The target is a MarR family transcriptional regulator from Pseudomonadota.

Target sequence: MFTVQRIYAYRPDPEQTAVFIDRLYPRGIRKEVFATALWLKDITPSANLRRWYHENPAEHFDGFVSRYHEELHGDTEQTAIRQLLELERQHGSILLLTAVKDPHHSHVSALEQFLGTSFEYRD

Starting minibinder sequence: GFSYEYEDGKGNFFLVFEEKGNVYVTPDPDYKKHAPLIKKLAKEQLKKFPPEIRKQAEEALEKMPKYKHMVMNVTPNEVEAEFSND

This is the structural model for those sequences.
């Protein structure tokens, strides 16, 4: 099971496996807090794709999802996906951390769509 | 790896660190006050990067005064920076 939480509400818990799924280090997060999560950078959208999307988010979102899904078929990204799914198999519950303000309309929801599973989103 | 973290308990925070050949810079909201130190720390960590990458990272650091927040990730192959005033 995957639960999505913004990293700004995250409280480290040794019983919780946490995975950070953004490409850039989250602003304002102390290194000791961040070190409690696995940074799965290889599952994230490319820098070029992120720049293109941010030029016109409203118009580019559907194209962003399609192109991100194309990227996820790459070798590096597939290795990251296998790592994530193995962690879920081992621990049963994975906390996905993001700095994104609206995870429902982001690379997070696009990843959910690609994996064909439902994420539980914490407000 | 190198790591430098500043926090004053008043909401000002910045972090400059190097891990696995990557350099990360996350400056605070009152960063004009700390920009010279952030640049110095980041430039020291950038010395071993290829000249083109170092130049790109330094150019991104020069944009820092225009924004409240900056996150920058530098690898031997690319520079990625994100700026915001929120």
């Amino acid at each position: 099971m995957f639960t999505v939480q913004r990293i700004y509400a995250y409280r480290p818990d040794p019983e919780q496996t946490a995975v950070f799924i953004d490409r850039l280090y989250p602003r304002g997060i102390r290194k000791e807090v961040f070190a409690t999560a696995l940074w799965l950078k290889d599952i994230t959208p490319s820098a070029n794709l992120r720049r293109w999307y941010h030029e016109n988010p409203a118009e580019h979102f559907d194209g962003f999802v399609s192109r991100y899904h194309e990227e996820l078929h790459g070798d590096t990204e597939q290795t990251a996906i296998r790592q994530l799914l193995e962690l879920e198999r081992q621990h049963g519950s994975i906390l996905l951390l993001t700095a994104v303000k609206d995870p429902h309309h982001s690379h997070v929801s696009a990843l959910e769509q690609f994996l064909g599973t439902s994420f539980e989103y914490r407000d | 790896g190198f790591s430098y973290e500043y926090e004053d308990g008043k909401g000002n925070f910045f972090l400059v660190f190097e891990e696995k050949g990557n350099v990360y810079v996350t400056p605070d909201p009152d960063y004009k006050k700390h920009a010279p130190l952030i640049k110095k720390l980041a430039k020291e960590q950038l010395k071993k990067f290829p000249p083109e990458i170092r130049k790109q990272a330094e150019e991104a650091l020069e944009k820092m005064p225009k924004y409240k927040h900056m996150v920058m990730n530098v690898t031997p192959n690319e520079v990625e920076a994100e700026f915001s005033n929120d």

All structures and binding effects described here are predictions from a model, and none has been measured in an experiment.

The first variant changes the binder's threonine 26 to valine and glutamate 78 to aspartate, and it is predicted to be tolerated. Valine has nearly the shape of threonine and rests against the target's Tyr25 in the same way, which suggests that the hydroxyl is dispensable. On the fifth strand, the shorter acid trades a salt bridge with the target's Arg23 for one with Arg51. With no clear gain, the starting sequence remains the working design.

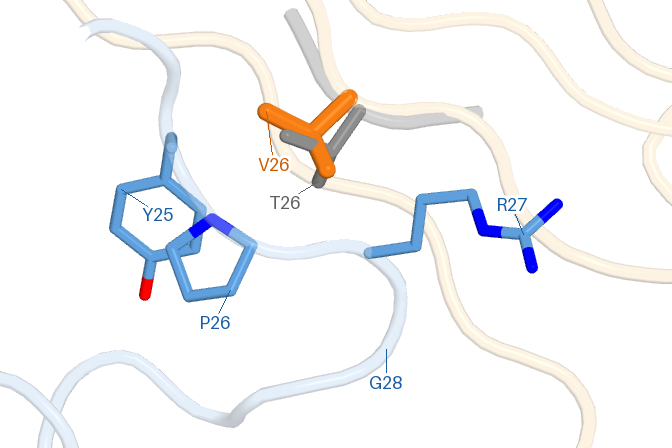
Threonine 26 to valine beside target Tyr25, Pro26, Arg27 and Gly28, with the old side chain gray, the new one orange and target residues blue. Here and below, any dashes link polar atoms that lie close in one sampled model; the text counts only contacts that most of the models share.

Phenylalanine 17 to methionine, together with aspartate 86 to asparagine, is also predicted to be tolerated. Met17, flexible but still hydrophobic, keeps the second strand in contact with target Tyr25 and Lys31. The neutral Asn86 gives up a salt bridge to target Lys101, and binder Glu80 loses its bridge to Arg50, while binder Asp28 gains one to Arg27. These shifts may roughly cancel, and neither substitution is kept.

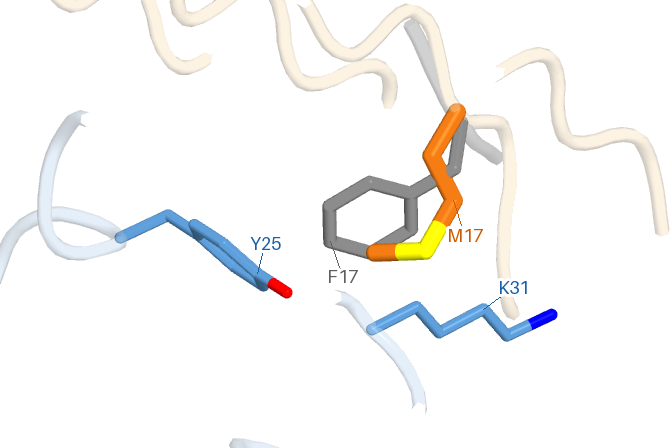
Phenylalanine 17 to methionine, with target Tyr25 and Lys31.

Next comes glutamate 7 to lysine, on the first strand, which is predicted to be advantageous. Glu7 lies against the target's Arg30 and forms a salt bridge with it. Lysine preserves the packing but puts a positive charge beside another positive charge, so the contacts do not explain the gain. Lys7 enters the working design.

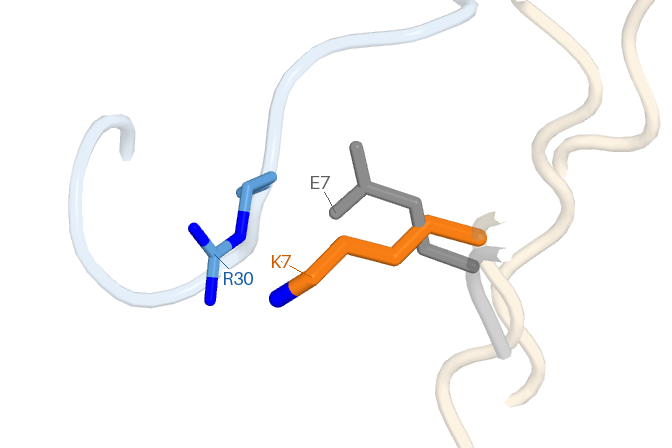
Glutamate 7 to lysine, next to target Arg30.

Changing aspartate 28 to leucine, glutamate 80 to isoleucine and glutamate 82 to glutamine is predicted to be severely damaging. The model can no longer place the binder reliably. In the working design, Asp28 only grazes the target, but both glutamates lie against target Leu24, with Glu80 pairing with Arg23 and Glu82 with Arg50. Removing several acids from a face that meets arginines could be costly, although their shares cannot be separated.

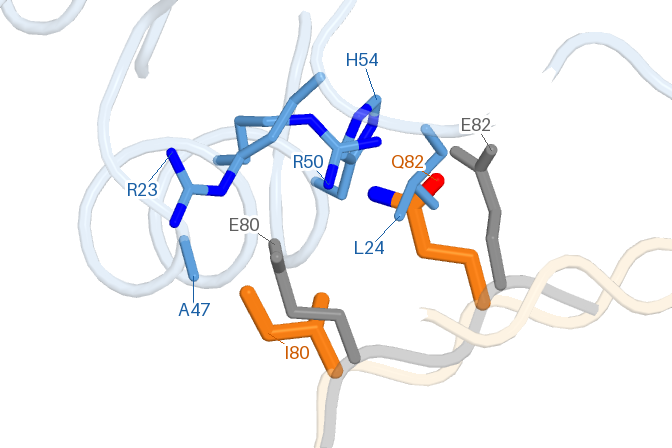
Glutamate 80 to isoleucine and glutamate 82 to glutamine, laid onto the earlier design's pose, with target Arg23, Leu24, Ala47, Arg50 and His54.

A variant with serine 3 to asparagine, lysine 7 to arginine and glutamate 80 to tryptophan is likewise predicted to be very damaging, and its position on the target is uncertain. Ser3 has little contact to lose, and Arg7 retains the charge of the lysine beside target Arg30. Tryptophan may be too bulky for the space among target Arg23, Leu24 and Ala47, but there is no dependable structure to confirm that.

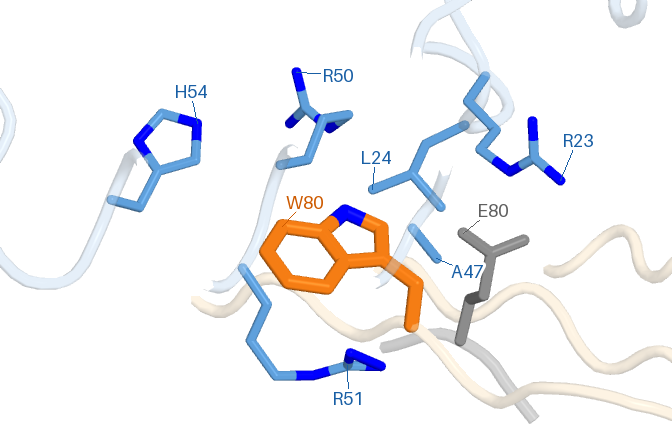
Glutamate 80 to tryptophan, among target Arg23, Leu24, Ala47, Arg50, Arg51 and His54.

Tyrosine 24 to phenylalanine with serine 84 to histidine is predicted to do heavy damage, leaving no trustworthy binding arrangement. Tyr24, on the third strand, rests on the target's Trp39, and Ser84 donates or accepts a hydrogen bond at target Arg27. One substitution removes a hydroxyl from a ring, and the other replaces a small side chain with a much larger one. Either could be responsible.

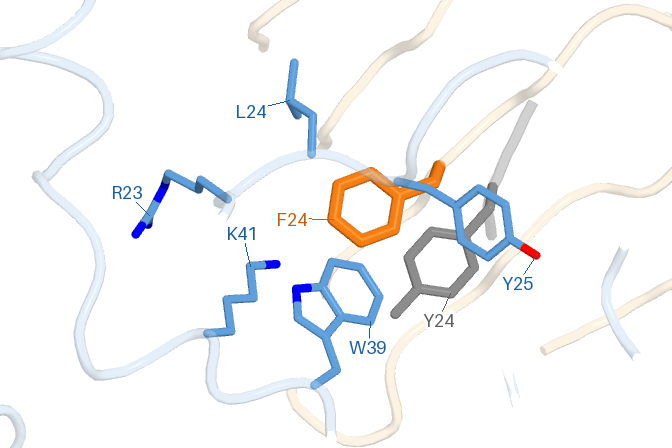
Tyrosine 24 to phenylalanine, with target Arg23, Leu24, Tyr25, Trp39 and Lys41.

When tyrosine 24 to lysine is paired with aspartate 86 to glutamate, the result is predicted to be strongly damaging, again without a well-defined complex. Glu86 keeps the charge that pairs with target Lys101, making it the milder change chemically. Lys24 replaces the ring on target Trp39 with a positive charge near Lys41, which makes it the likelier cause, though it is not tested alone.

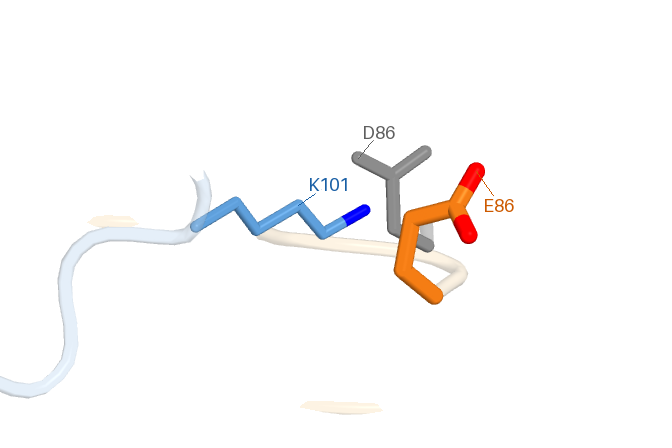
Aspartate 86 to glutamate, with target Lys101.

The next variant combines serine 3 to alanine, valine 71 to isoleucine and glutamate 80 to valine. It is predicted to be highly damaging, and the model settles on no convincing placement. Ile71 adds bulk where the fourth strand meets target Arg27. Val80 is short and branches next to the backbone, so it may fail to cover target Arg23, Leu24 and Ala47 as glutamate does. The working design still differs from the start only at Lys7.

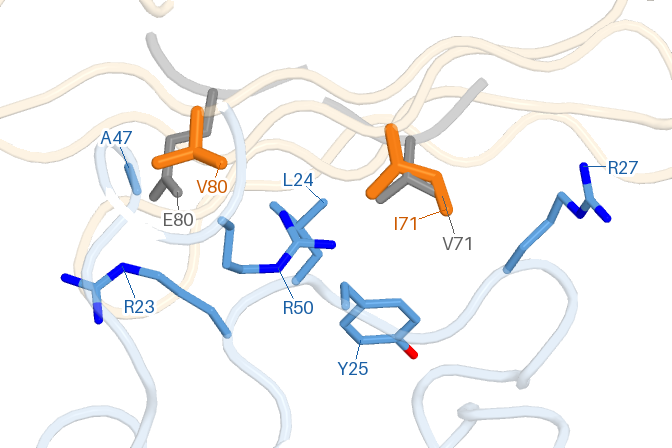
Glutamate 80 to valine and valine 71 to isoleucine, with target Arg23, Leu24, Tyr25, Arg27, Ala47 and Arg50.

For glutamate 5 to valine with leucine 15 to glutamate, the predicted effect is severely damaging, and the binding geometry becomes unreliable. Val5 cannot make the salt bridge that Glu5 forms with target Arg30. Glu15 puts a charge where leucine covers target Tyr25 and Lys31. Burying a carboxylate usually costs its favorable interactions with water, so both substitutions are plausible contributors.

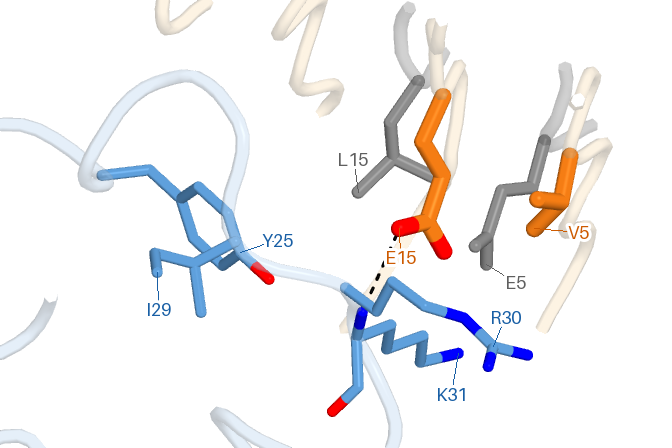
Leucine 15 to glutamate and glutamate 5 to valine, with target Tyr25, Ile29, Arg30 and Lys31.

Proline 27 to valine and asparagine 73 to glutamine are together predicted to be advantageous. Asn73, on the fourth strand, only brushes target Leu24 and Lys41. Glutamine, longer by a methylene, hydrogen bonds to the target backbone at Arg23 and Tyr25 and packs against Leu24 and Trp39. Elsewhere, binder Glu5 gains a hydrogen bond to the backbone of Lys31, and the close approach of like charges between binder Lys7 and target Arg30 disappears.

The extra reach of Gln73 is an attractive explanation. However, valine suits a strand better than proline does, so position 27 may help without making any lasting contact with the target. Both substitutions join the working design.

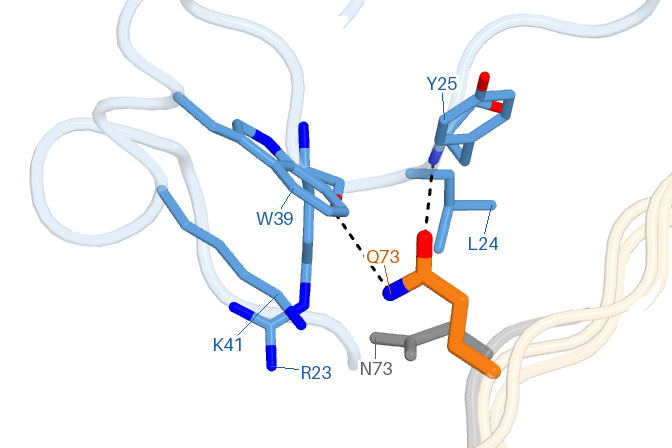
Asparagine 73 to glutamine, with target Arg23, Leu24, Tyr25, Trp39 and Lys41.

On the second strand, phenylalanine 13 to tryptophan, phenylalanine 17 to tyrosine and glutamate 19 to arginine are predicted to be very damaging as a set. Phe13 lies on target Gly28 and Arg30, whereas the larger Trp13 leaves Arg30 and extends toward Tyr25 and Arg27. Tyr17 keeps the old partners, and Arg19 loses a faint contact with target Lys31. Binder Glu5 also loses its salt bridge, Leu15 and Thr26 lose packing, and Lys7 again sits close to the charge of target Arg30. The larger ring may be displacing its neighbors, though the other substitutions could contribute.

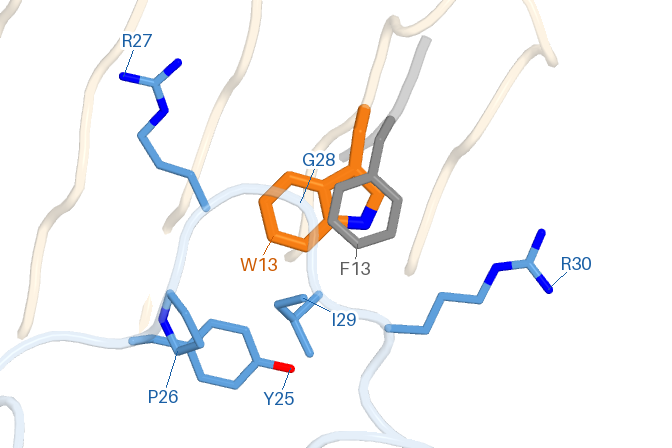
Phenylalanine 13 to tryptophan, along the target loop from Tyr25 to Arg30.

Tyrosine 4 to glutamate, glycine 9 to aspartate and proline 29 to glycine are predicted to be strongly advantageous in combination. None of these positions touches the target consistently, before or after. Yet binder Lys7 gains a hydrogen bond to the backbone of target Gly28, and binder Asp28 now packs against Arg27. Positions 9 and 29 lie in loops, so the binder may be settling differently, and the added negative charge may suit this basic surface. The contacts leave the cause open, and all three substitutions are carried forward.

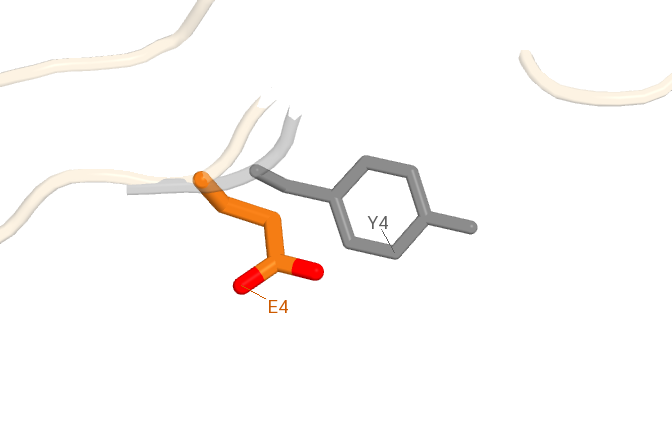
Tyrosine 4 to glutamate, with no target residue close enough to be drawn.

Against this new working design, phenylalanine 13 to lysine, glutamine 73 to methionine and glutamate 80 to aspartate are predicted to be badly damaging. Lys13 hardly reaches target Gly28, where phenylalanine covers Gly28, Ile29 and Arg30. Met73 touches target Arg23 but lacks the amide that bonds to the backbone. The shorter Asp80 keeps the salt bridge with target Arg50 and loses Arg23, while binder Glu5 loses its hold on Arg30 and Lys31. The damage probably has several sources.

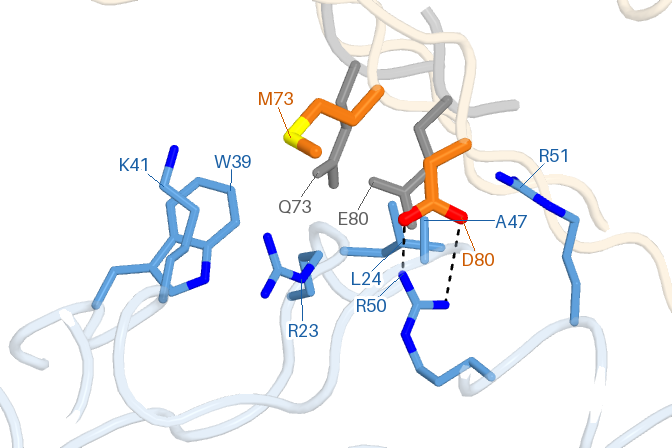
Glutamate 80 to aspartate and glutamine 73 to methionine, with target Arg23, Leu24, Trp39, Lys41, Ala47, Arg50 and Arg51.

Leucine 15 to glutamine, on its own, is predicted to be severely damaging. Glutamine forms hydrogen bonds to the target backbone at Ile29 and Lys31 and touches Arg30, but it abandons leucine's packing on Tyr25 and Lys31. Binder Glu5 and Lys7 lose their own bonds to the target backbone, Phe13 loses Ile29, and Glu5 comes near the like charge of target Glu32. The new hydrogen bonds apparently cannot repay the lost hydrophobic contact and the disturbance around it. This agrees with the earlier variant carrying glutamate here.

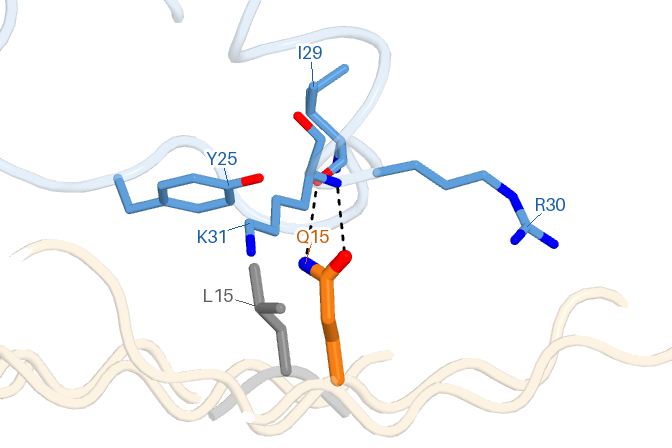
Leucine 15 to glutamine, with target Tyr25, Ile29, Arg30 and Lys31.

Tyrosine 24 to histidine with glutamate 80 to leucine is predicted to be tolerated. His24 keeps a polar ring on target Trp39. Leu80 loses the salt bridges to target Arg23 and Arg50 but still packs against Arg23, Leu24 and Ala47, suggesting that fit matters more than charge here. Nearby changes may compensate: binder Phe17 and Glu19 reach Trp39, and Glu19 switches its salt bridge from Lys31 to Lys41, although Gln73 loses some of its contacts. The working design is unchanged.

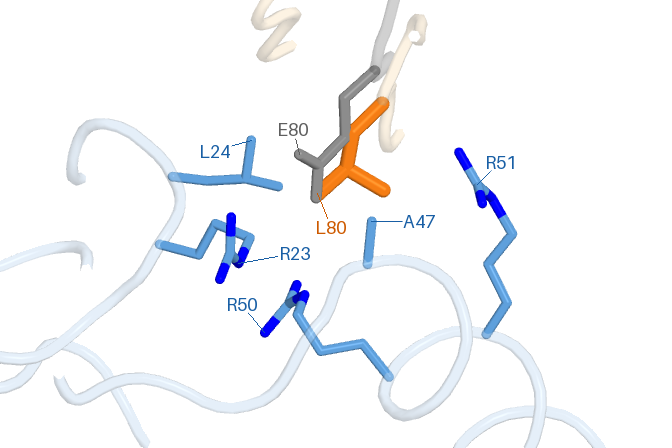
Glutamate 80 to leucine, with target Arg23, Leu24, Ala47, Arg50 and Arg51.

A large damaging effect is predicted for phenylalanine 13 to glutamate, histidine 69 to glutamine and valine 71 to tyrosine, which leave the binder without a credible position. Glu13 removes the ring that lies along target Gly28, Ile29 and Arg30, and Gln69 removes the one against Arg27. Tyr71 may also crowd target Leu24, where a compact valine fits. No single substitution can be blamed.

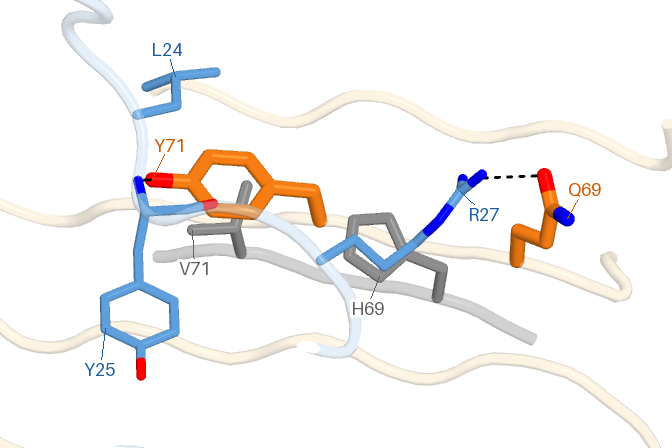
Valine 71 to tyrosine and histidine 69 to glutamine, with target Leu24, Tyr25 and Arg27.

Lysine 68 to aspartate, histidine 69 to tryptophan and serine 84 to threonine are predicted to be tolerated. Position 68 stays clear of the target, and Thr84, like the serine at this stage, only skims target Arg27. Trp69 lies against that arginine as histidine does. There seems to be room for a larger ring but no clear reward, and the variant is not adopted.

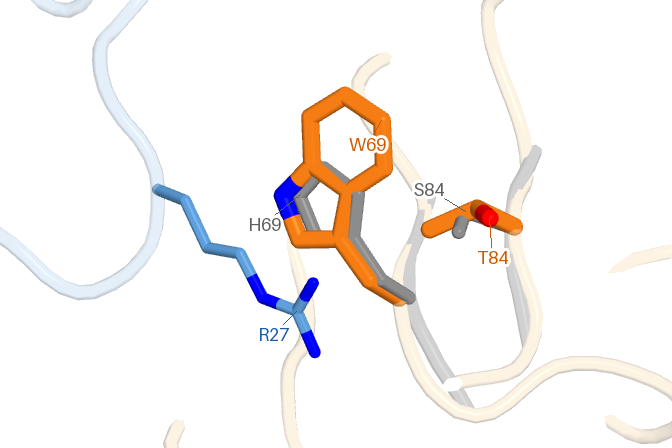
Histidine 69 to tryptophan and serine 84 to threonine, beside target Arg27.

Phenylalanine 17 to glutamine is predicted to be damaging, though less so than the same replacement at position 15. Gln17 still touches target Lys31 but loses Tyr25, and binder Leu15 loses its contact with Lys31. The earlier methionine keeps both partners, so this position appears to need hydrophobic bulk more than an aromatic ring. Phe17 stays.

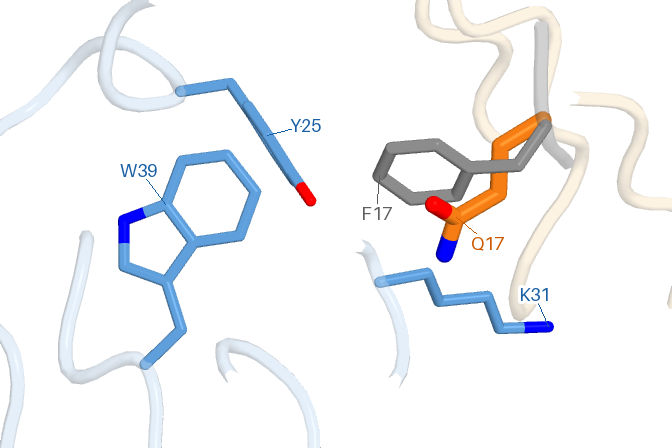
Phenylalanine 17 to glutamine, with target Tyr25, Lys31 and Trp39.

The best design overall therefore carries tyrosine 4 to glutamate, glutamate 7 to lysine, glycine 9 to aspartate, proline 27 to valine, proline 29 to glycine and asparagine 73 to glutamine. It is predicted to be far better than the start, and its interface is modelled with confidence.

Final sequence: GFSEEYKDDKGNFFLVFEEKGNVYVTVDGDYKKHAPLIKKLAKEQLKKFPPEIRKQAEEALEKMPKYKHMVMQVTPNEVEAEFSND

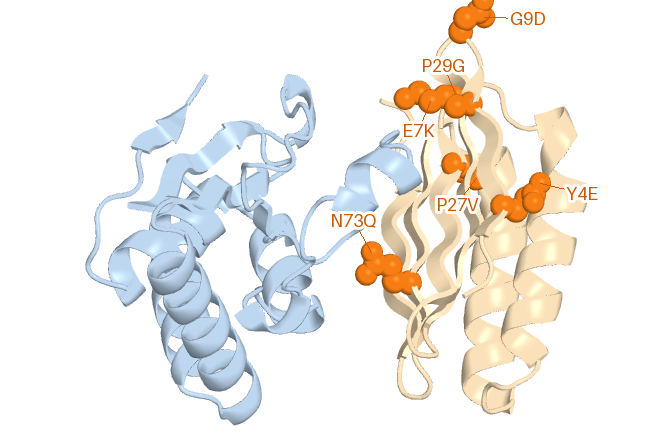
The whole final complex, with the target pale blue, the binder pale orange and the side chains that differ from the start shown as orange spheres.

The predictions favor a binder whose strands cover the target's loop from Arg23 to Arg30, together with Lys31 and Trp39. The clearest need is for hydrophobic side chains against target Tyr25 and Lys31: leucine at binder position 15, and phenylalanine or methionine at 17. Glutamine at either is damaging by itself. Phenylalanine is favored at 13 and a polar ring at 24, although the evidence for both comes from combined substitutions.

Around that core, the favored design reaches the target backbone with Gln73, Lys7 and Glu5, and meets the target's arginines with acids at 5, 28, 78, 80 and 82. Not every salt bridge is needed, since lysine outperforms glutamate at 7 and leucine can be accommodated at 80. Position 69 accepts histidine or tryptophan, and valine is the safest choice at 71. The substitutions at 4, 9, 27 and 29 are worth keeping with their partners, even though they lie off the interface. The predictions argue against polar replacements in the hydrophobic core of the contact and, more tentatively, against oversized rings at 13, 71 and 80 or the removal of several acids at once.